# Side-chain swaps in a nanobody against ribosomal protein uL23

A surface that mixes greasy side chains, charges and exposed backbone poses a chemical problem: a binder must cover the nonpolar parts without stranding polar groups away from water. The site on bacterial large ribosomal subunit protein uL23 was such a surface. All structures and binding effects described here were predicted by computation, and none was measured.

Target sequence: MNAYQIVLRPWVTEKATALNEQHTYVFEVATEANKIEIRAAIEELFDVRVARVTTVNVKGKYKRRRTRTGIIQSVGKTRKKAYIRLTADSKPIELFEGA

Starting nanobody: EVQLVESGGGLVQPGGSLTLSCAASGSTENIFIMAWYRQAPGKKRELVAGIYHSGSAEYMDSVKGRFTISRDNAKNSVYLQMNSLRAEDTAVYYCAASSGGNFRSGMEYWGQGTLVTVSS

The predicted pose of the binder on its target:
Amino acid sequence: MNAYQIVLRPWVTEKATALNEQHTYVFEVATEANKIEIRAAIEELFDVRVARVTTVNVKGKYKRRRTRTGIIQSVGKTRKKAYIRLTADSKPIELFEGA
Amino acid sequence: EVQLVESGGGLVQPGGSLTLSCAASGSTENIFIMAWYRQAPGKKRELVAGIYHSGSAEYMDSVKGRFTISRDNAKNSVYLQMNSLRAEDTAVYYCAASSGGNFRSGMEYWGQGTLVTVSS
């Protein structure tokens, strides 16, 4: 997998932004990517040094739809979240944020 | 080396709409991010919207809900749909692209710019 296929987008929430002060950055990554691939992709795309990668699968929510024959339950797409801790001597990752 | 060519600029009344297009050519296989910037006379160039290879997009606050950035990876093209245009949107709009990195650290490739004028 190419790095652009592994790193999908930054995960921008209040919690994730707070982790940036601790040299930890959160991204959505391809669900099939492993920690070794994620580390390599982040280092390549952002020119940084990664100390640790932690991943979590984020389950989609159950959704219910009423049909003529009954109720259908479905699950939204599973997403993979990656927590990227940089080494102390690494430059920070500067992500999209408003002006 | 990547070349970027913008089109679609012009004169439009307040409240009107325009679609900007940017076609990339050359060594396009490694483009991670594409973006639109704009520069009004006497002002600094500013990021308007950016889009990742995945199609995920981000916008400056003043254009959220009015502008939509989209990307066609098969055509190596990026588009900016601009709706509800205001006089303050008048600027030269630049297409930009990069193989990686941060929008704050500078983009690798730039287009020539296309002028958008919003006036009565």

Numbering runs sequentially along each chain, without an antibody scheme. Initially, the binder's CDR1 loop lay against target Y4 and L45, CDR2 followed the target strand from L8 to P10, and CDR3 reached target L45, E94, F96 and E97. Each candidate was built from the incumbent, the best design so far.

## F to Y at position 32 and H to L at position 53

Set against the incumbent, the candidate carrying Y32 and L53 was predicted to bind far more weakly. Binder F32 in CDR1 had touched target Y4 and L45, and H53 in CDR2 had also leaned on Y4. No reliable pose emerged to separate the effect of adding a hydroxyl from that of removing an imidazole.

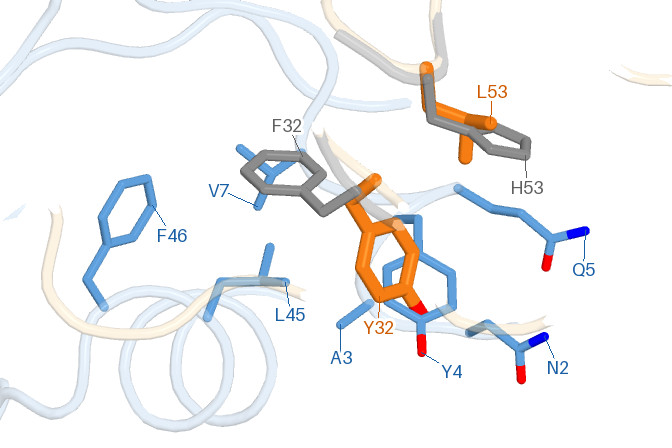
F to Y at position 32 and H to L at position 53, overlaid on the earlier pose, with old side chains gray, new ones orange, and target residues including Y4 and L45 blue. The close-ups each come from a single predicted structure, whose polar contacts are dashed; the text goes by what most predictions agree on, which may be fewer bonds.

## Y to M at position 52

In predicted binding, the incumbent had the advantage over this CDR2 swap. Binder Y52 had rested on target P10, whereas the methionine candidate could not be placed with confidence. Aromatic rings pair well with proline, and a flexible chain may have been a poor substitute.

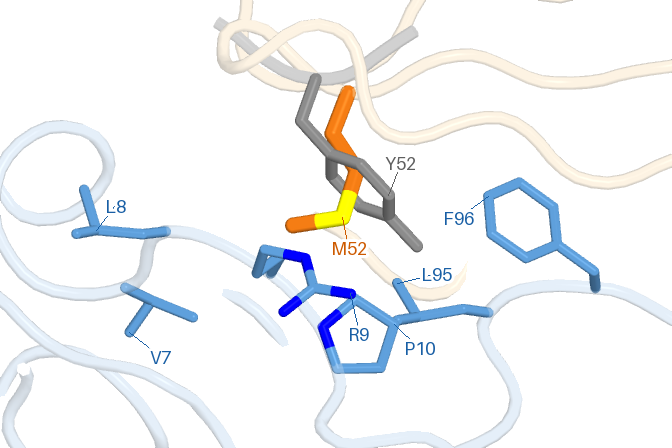
Y to M at position 52, near target P10, L95 and F96.

## G to P at position 50 and Y to V at position 52

The computed change in binding for this CDR2 pair was a large decrease. Binder G50 had only grazed target F96, while Y52 had covered target P10. Proline restricts the backbone and valine lacks tyrosine's reach, but without a dependable pose either explanation remained conjecture.

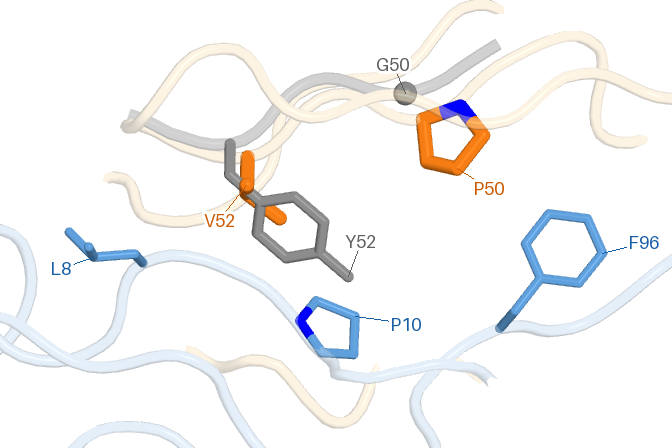
G to P at position 50 and Y to V at position 52, with target L8, P10 and F96.

## F to Q at position 103

The Q103 candidate was a stronger predicted binder than the incumbent and replaced it. In CDR3, F103 had packed against target F96. Glutamine kept that contact, reached target L95 and made a backbone-to-backbone hydrogen bond with target E94. Binder I33 also met target F96, and binder N102 gained packing and a hydrogen bond to the backbone at target F46. The loop may have settled more closely as a whole.

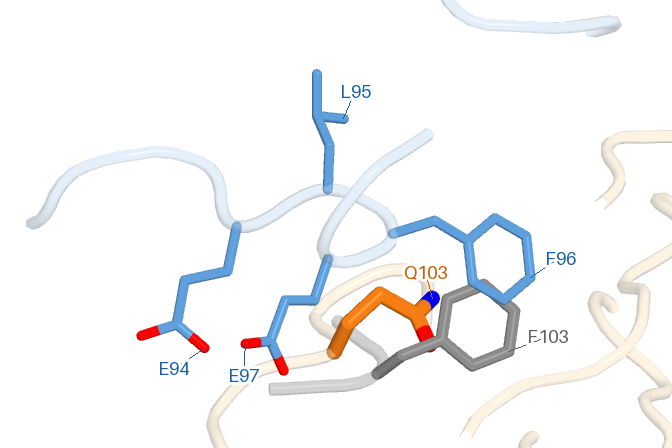
F to Q at position 103, beside target E94, L95 and F96.

## N to G at position 30 and Q to L at position 103

Modelled binding heavily favored the new incumbent over this pair. Binder N30 in CDR1 had touched target Y4, and Q103 had engaged target E94 through F96. The candidate had no trustworthy pose. Glycine may have loosened CDR1, or branched leucine may have fitted CDR3 poorly.

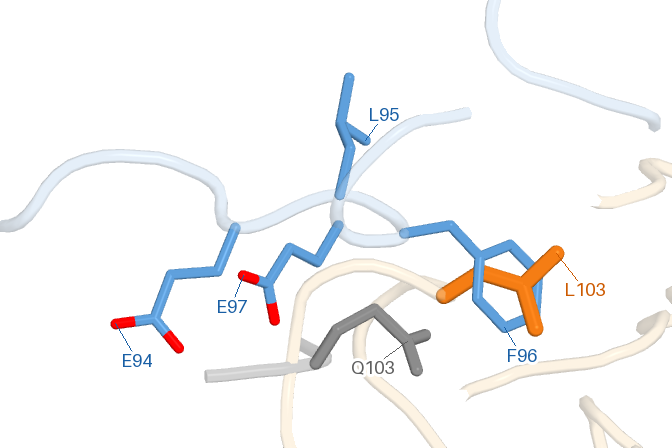
Q to L at position 103, overlaid on the earlier pose near target E94 through E97.

## S to T at position 54 and S to I at position 56

Predicted binding decreased with these CDR2 swaps. Like the serines before them, T54 touched target L8 and hydrogen-bonded to its backbone, and I56 lay against target R9. Binder F32 and H53 even gained contacts, so the contacts did not explain the decline.

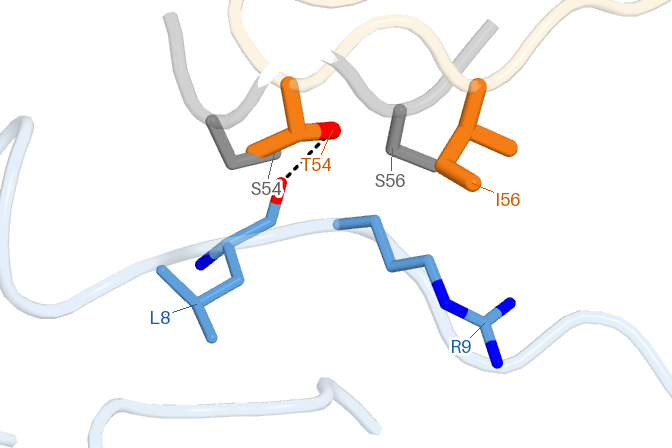
S to T at position 54 and S to I at position 56, with target L8 and R9.

## S to W at position 56 and Q to F at position 103

The candidate with W56 and F103 was predicted to bind far more strongly and became the incumbent. W56 met target R9 as serine had, but an indole offers arginine a broad face suited to cation–π attraction. The restored F103 kept glutamine's contacts with target E94, L95 and F96, showing that the backbone bond did not require glutamine.

Elsewhere, binder F32 reached target V7, binder R104 hydrogen-bonded to the backbone of target F96, and binder S105 to target E94. Binder N30 left target Y4, while I33 and Y52 left target F96. This comparison alone could not divide the credit between the swaps.

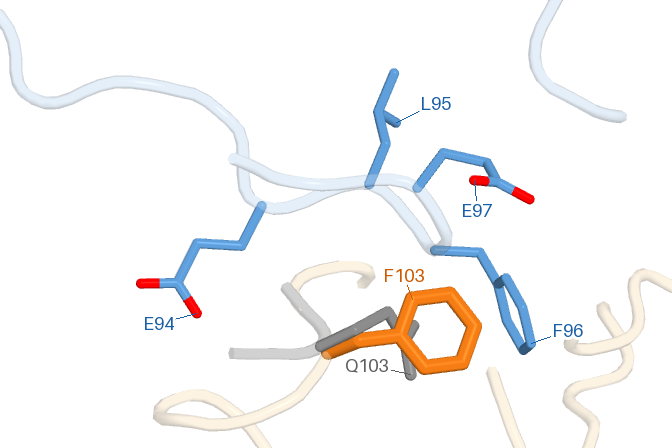
Q to F at position 103, beside target E94, L95 and F96.

## W to S at position 56 and N to Q at position 102

Against this pair, the predicted advantage went to the incumbent. S56 still touched target R9. In CDR3, Q102 retained asparagine's hydrogen bonds to the backbone of target F46 and E94, added another to P92 and packed against I93. Losing the indole may have outweighed those additions, although neither swap was isolated.

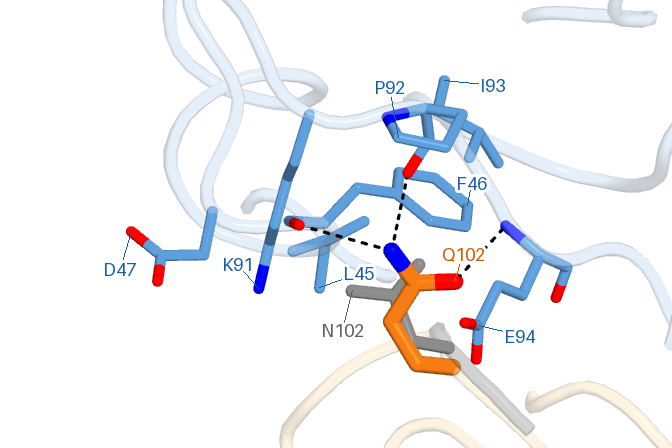
N to Q at position 102, among target F46, P92, I93 and E94.

## Y to F at position 52

Removing this hydroxyl caused a large decrease in computed binding. F52 kept tyrosine's contact with target P10 and added L8, R9 and L95. However, binder N102 lost its packing on target E94, and binder R104 and S105 lost hydrogen bonds to target F96 and E94, respectively. The hydroxyl had shown no bond to the target, so it may have helped indirectly, by positioning the ring or CDR3.

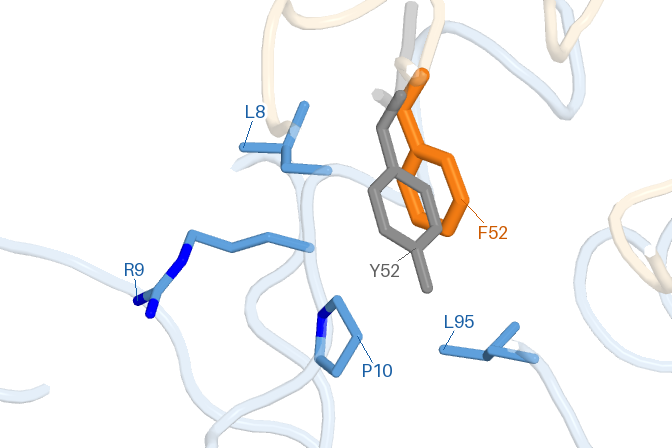
Y to F at position 52, with target L8, R9, P10 and L95.

## E to L at position 58 and G to M at position 101

Compared with the incumbent, this candidate was a far weaker predicted binder. E58 in CDR2 had rested against target F96, and G101 in CDR3 had bonded backbone to backbone with target L45. No convincing pose was found. Crowding at position 101 was plausible, but losing the charge at position 58 could also have mattered.

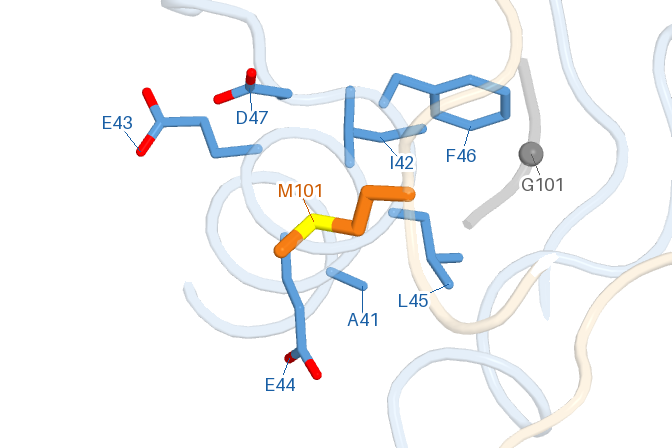
G to M at position 101, overlaid on the earlier pose near target L45 and F46.

## G to E at position 50

Expected binding fell steeply with E50. Where glycine had scarcely reached target F96, glutamate packed against it. Binder Y52 and R104 gained contacts, but S105 lost a hydrogen bond to target E94. Pressing a carboxylate against a nonpolar ring probably cost hydration, and bulk alone may have been unwelcome.

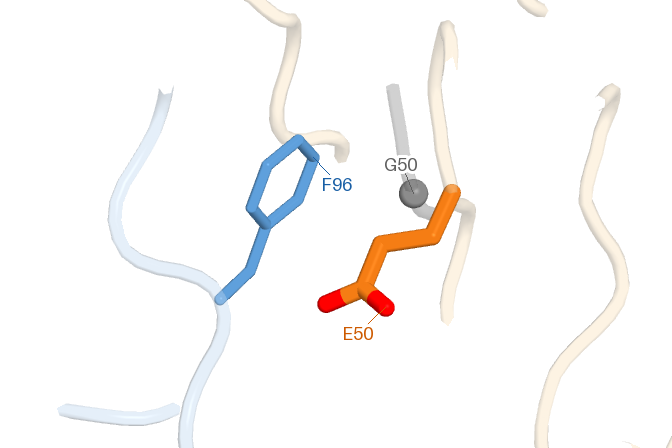
G to E at position 50, beside target F96.

## G to V at position 50 and S to F at position 54

The incumbent held a wide predicted advantage over this CDR2 pair, which yielded no reliable pose. Valine added bulk where G50 had skimmed target F96. Phenylalanine removed the hydroxyl through which S54 had bonded to the backbone of target L8. Either could have disrupted the fit.

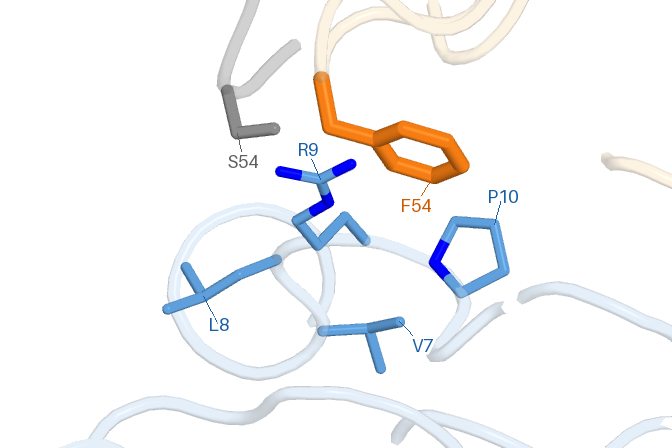
S to F at position 54, along target V7 through P10.

## Y to F at position 52 and N to Y at position 102

The modelled effect of F52 with Y102 was a large loss of binding. The pose shifted, and F52 spread from target P10 onto L8, R9, L95 and F96. Y102 packed against target L95 and F96 but gave up asparagine's bonds to the backbone of F46 and E94, and binder S105 also lost its bonds to E94. Because F52 alone had fared badly, Y102's share was uncertain.

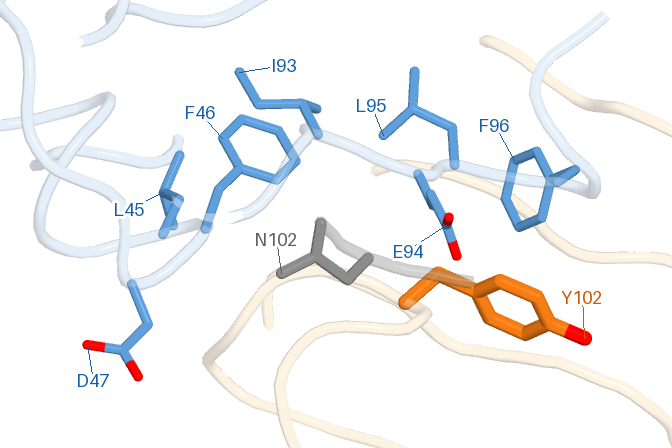
N to Y at position 102, near target F46, E94, L95 and F96.

## G to H at position 101 and S to R at position 105

This CDR3 candidate was expected to bind far more weakly than the incumbent. H101 preserved glycine's backbone bond to target L45, but R105 merely touched target E94, where serine had hydrogen-bonded. The pose moved, and binder N102 lost its bond to target F46. Either larger side chain may have displaced the loop.

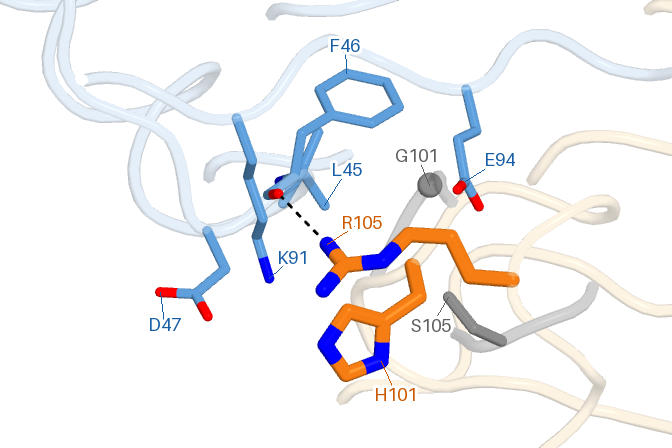
G to H at position 101 and S to R at position 105, with target L45, F46 and E94.

## G to S at position 101

Between S101 and the incumbent, predicted binding strongly favored the incumbent. Serine touched target F46 but lost the backbone bond to L45. Binder F32 left target V7, N102 stopped packing on target E94, and R104 traded its bond to target F96 for contact with E94. Even a small side chain seemed too much, perhaps because the loop needed glycine's compactness or backbone freedom.

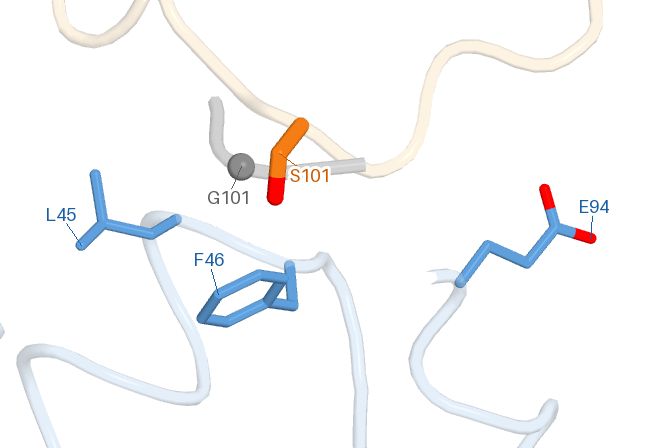
G to S at position 101, near target L45, F46 and E94.

## W to A at position 56

Trimming this CDR2 residue to alanine produced a large predicted decrease in binding. A56 still touched target R9, and binder R104 gained contact with target E94. A methyl group covers much less of an arginine than an indole does, which suggested that the extent and chemistry of the contact mattered.

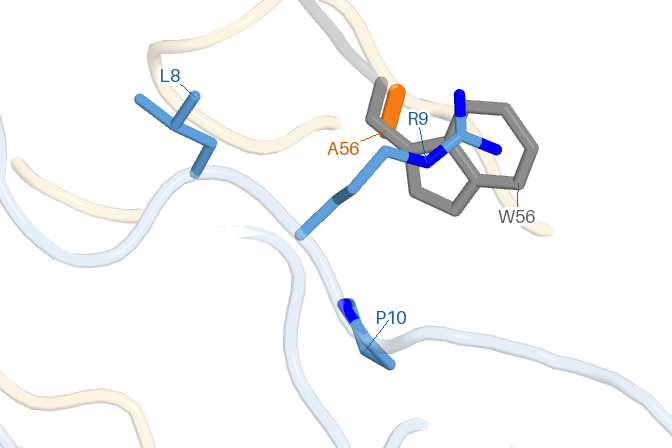
W to A at position 56, beside target L8, R9 and P10.

## The resulting design

The best design overall came from S to W at position 56 together with Q to F at position 103. Because the latter restored the starting residue, W56 was the only net change and accounted for the far better predicted binding relative to the start.

Final nanobody: EVQLVESGGGLVQPGGSLTLSCAASGSTENIFIMAWYRQAPGKKRELVAGIYHSGWAEYMDSVKGRFTISRDNAKNSVYLQMNSLRAEDTAVYYCAASSGGNFRSGMEYWGQGTLVTVSS

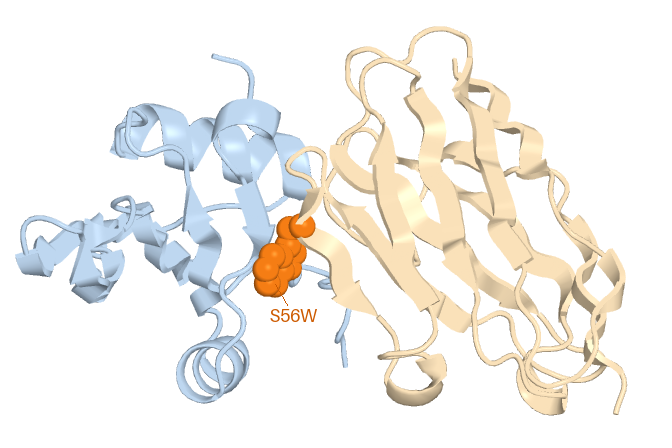
The final complex, with the target pale blue, the binder pale orange and the side chain from S to W at position 56 as orange spheres.

## What uL23 wants from a binder

Along the target strand, the predictions favored tryptophan at binder position 56 against R9 and tyrosine at position 52 against P10, with S54 bonding to the backbone of L8. Binder F32 and H53 covered target Y4, while framework L47 joined E58 and F103 around target F96.

In CDR3, they favored glycine at position 101 against the backbone of target L45, and the best design kept small polar N102 and S105 to hydrogen-bond with target E94. Position 103 accommodated phenylalanine or glutamine. Glutamine did better alongside S56 but was never tried with W56.

The predictions argued against replacing glycine at positions 50 and 101, removing the hydroxyl of Y52 or shrinking W56. Extra packing was a poor guide to predicted affinity, especially when it came at the expense of CDR3's hydrogen bonds.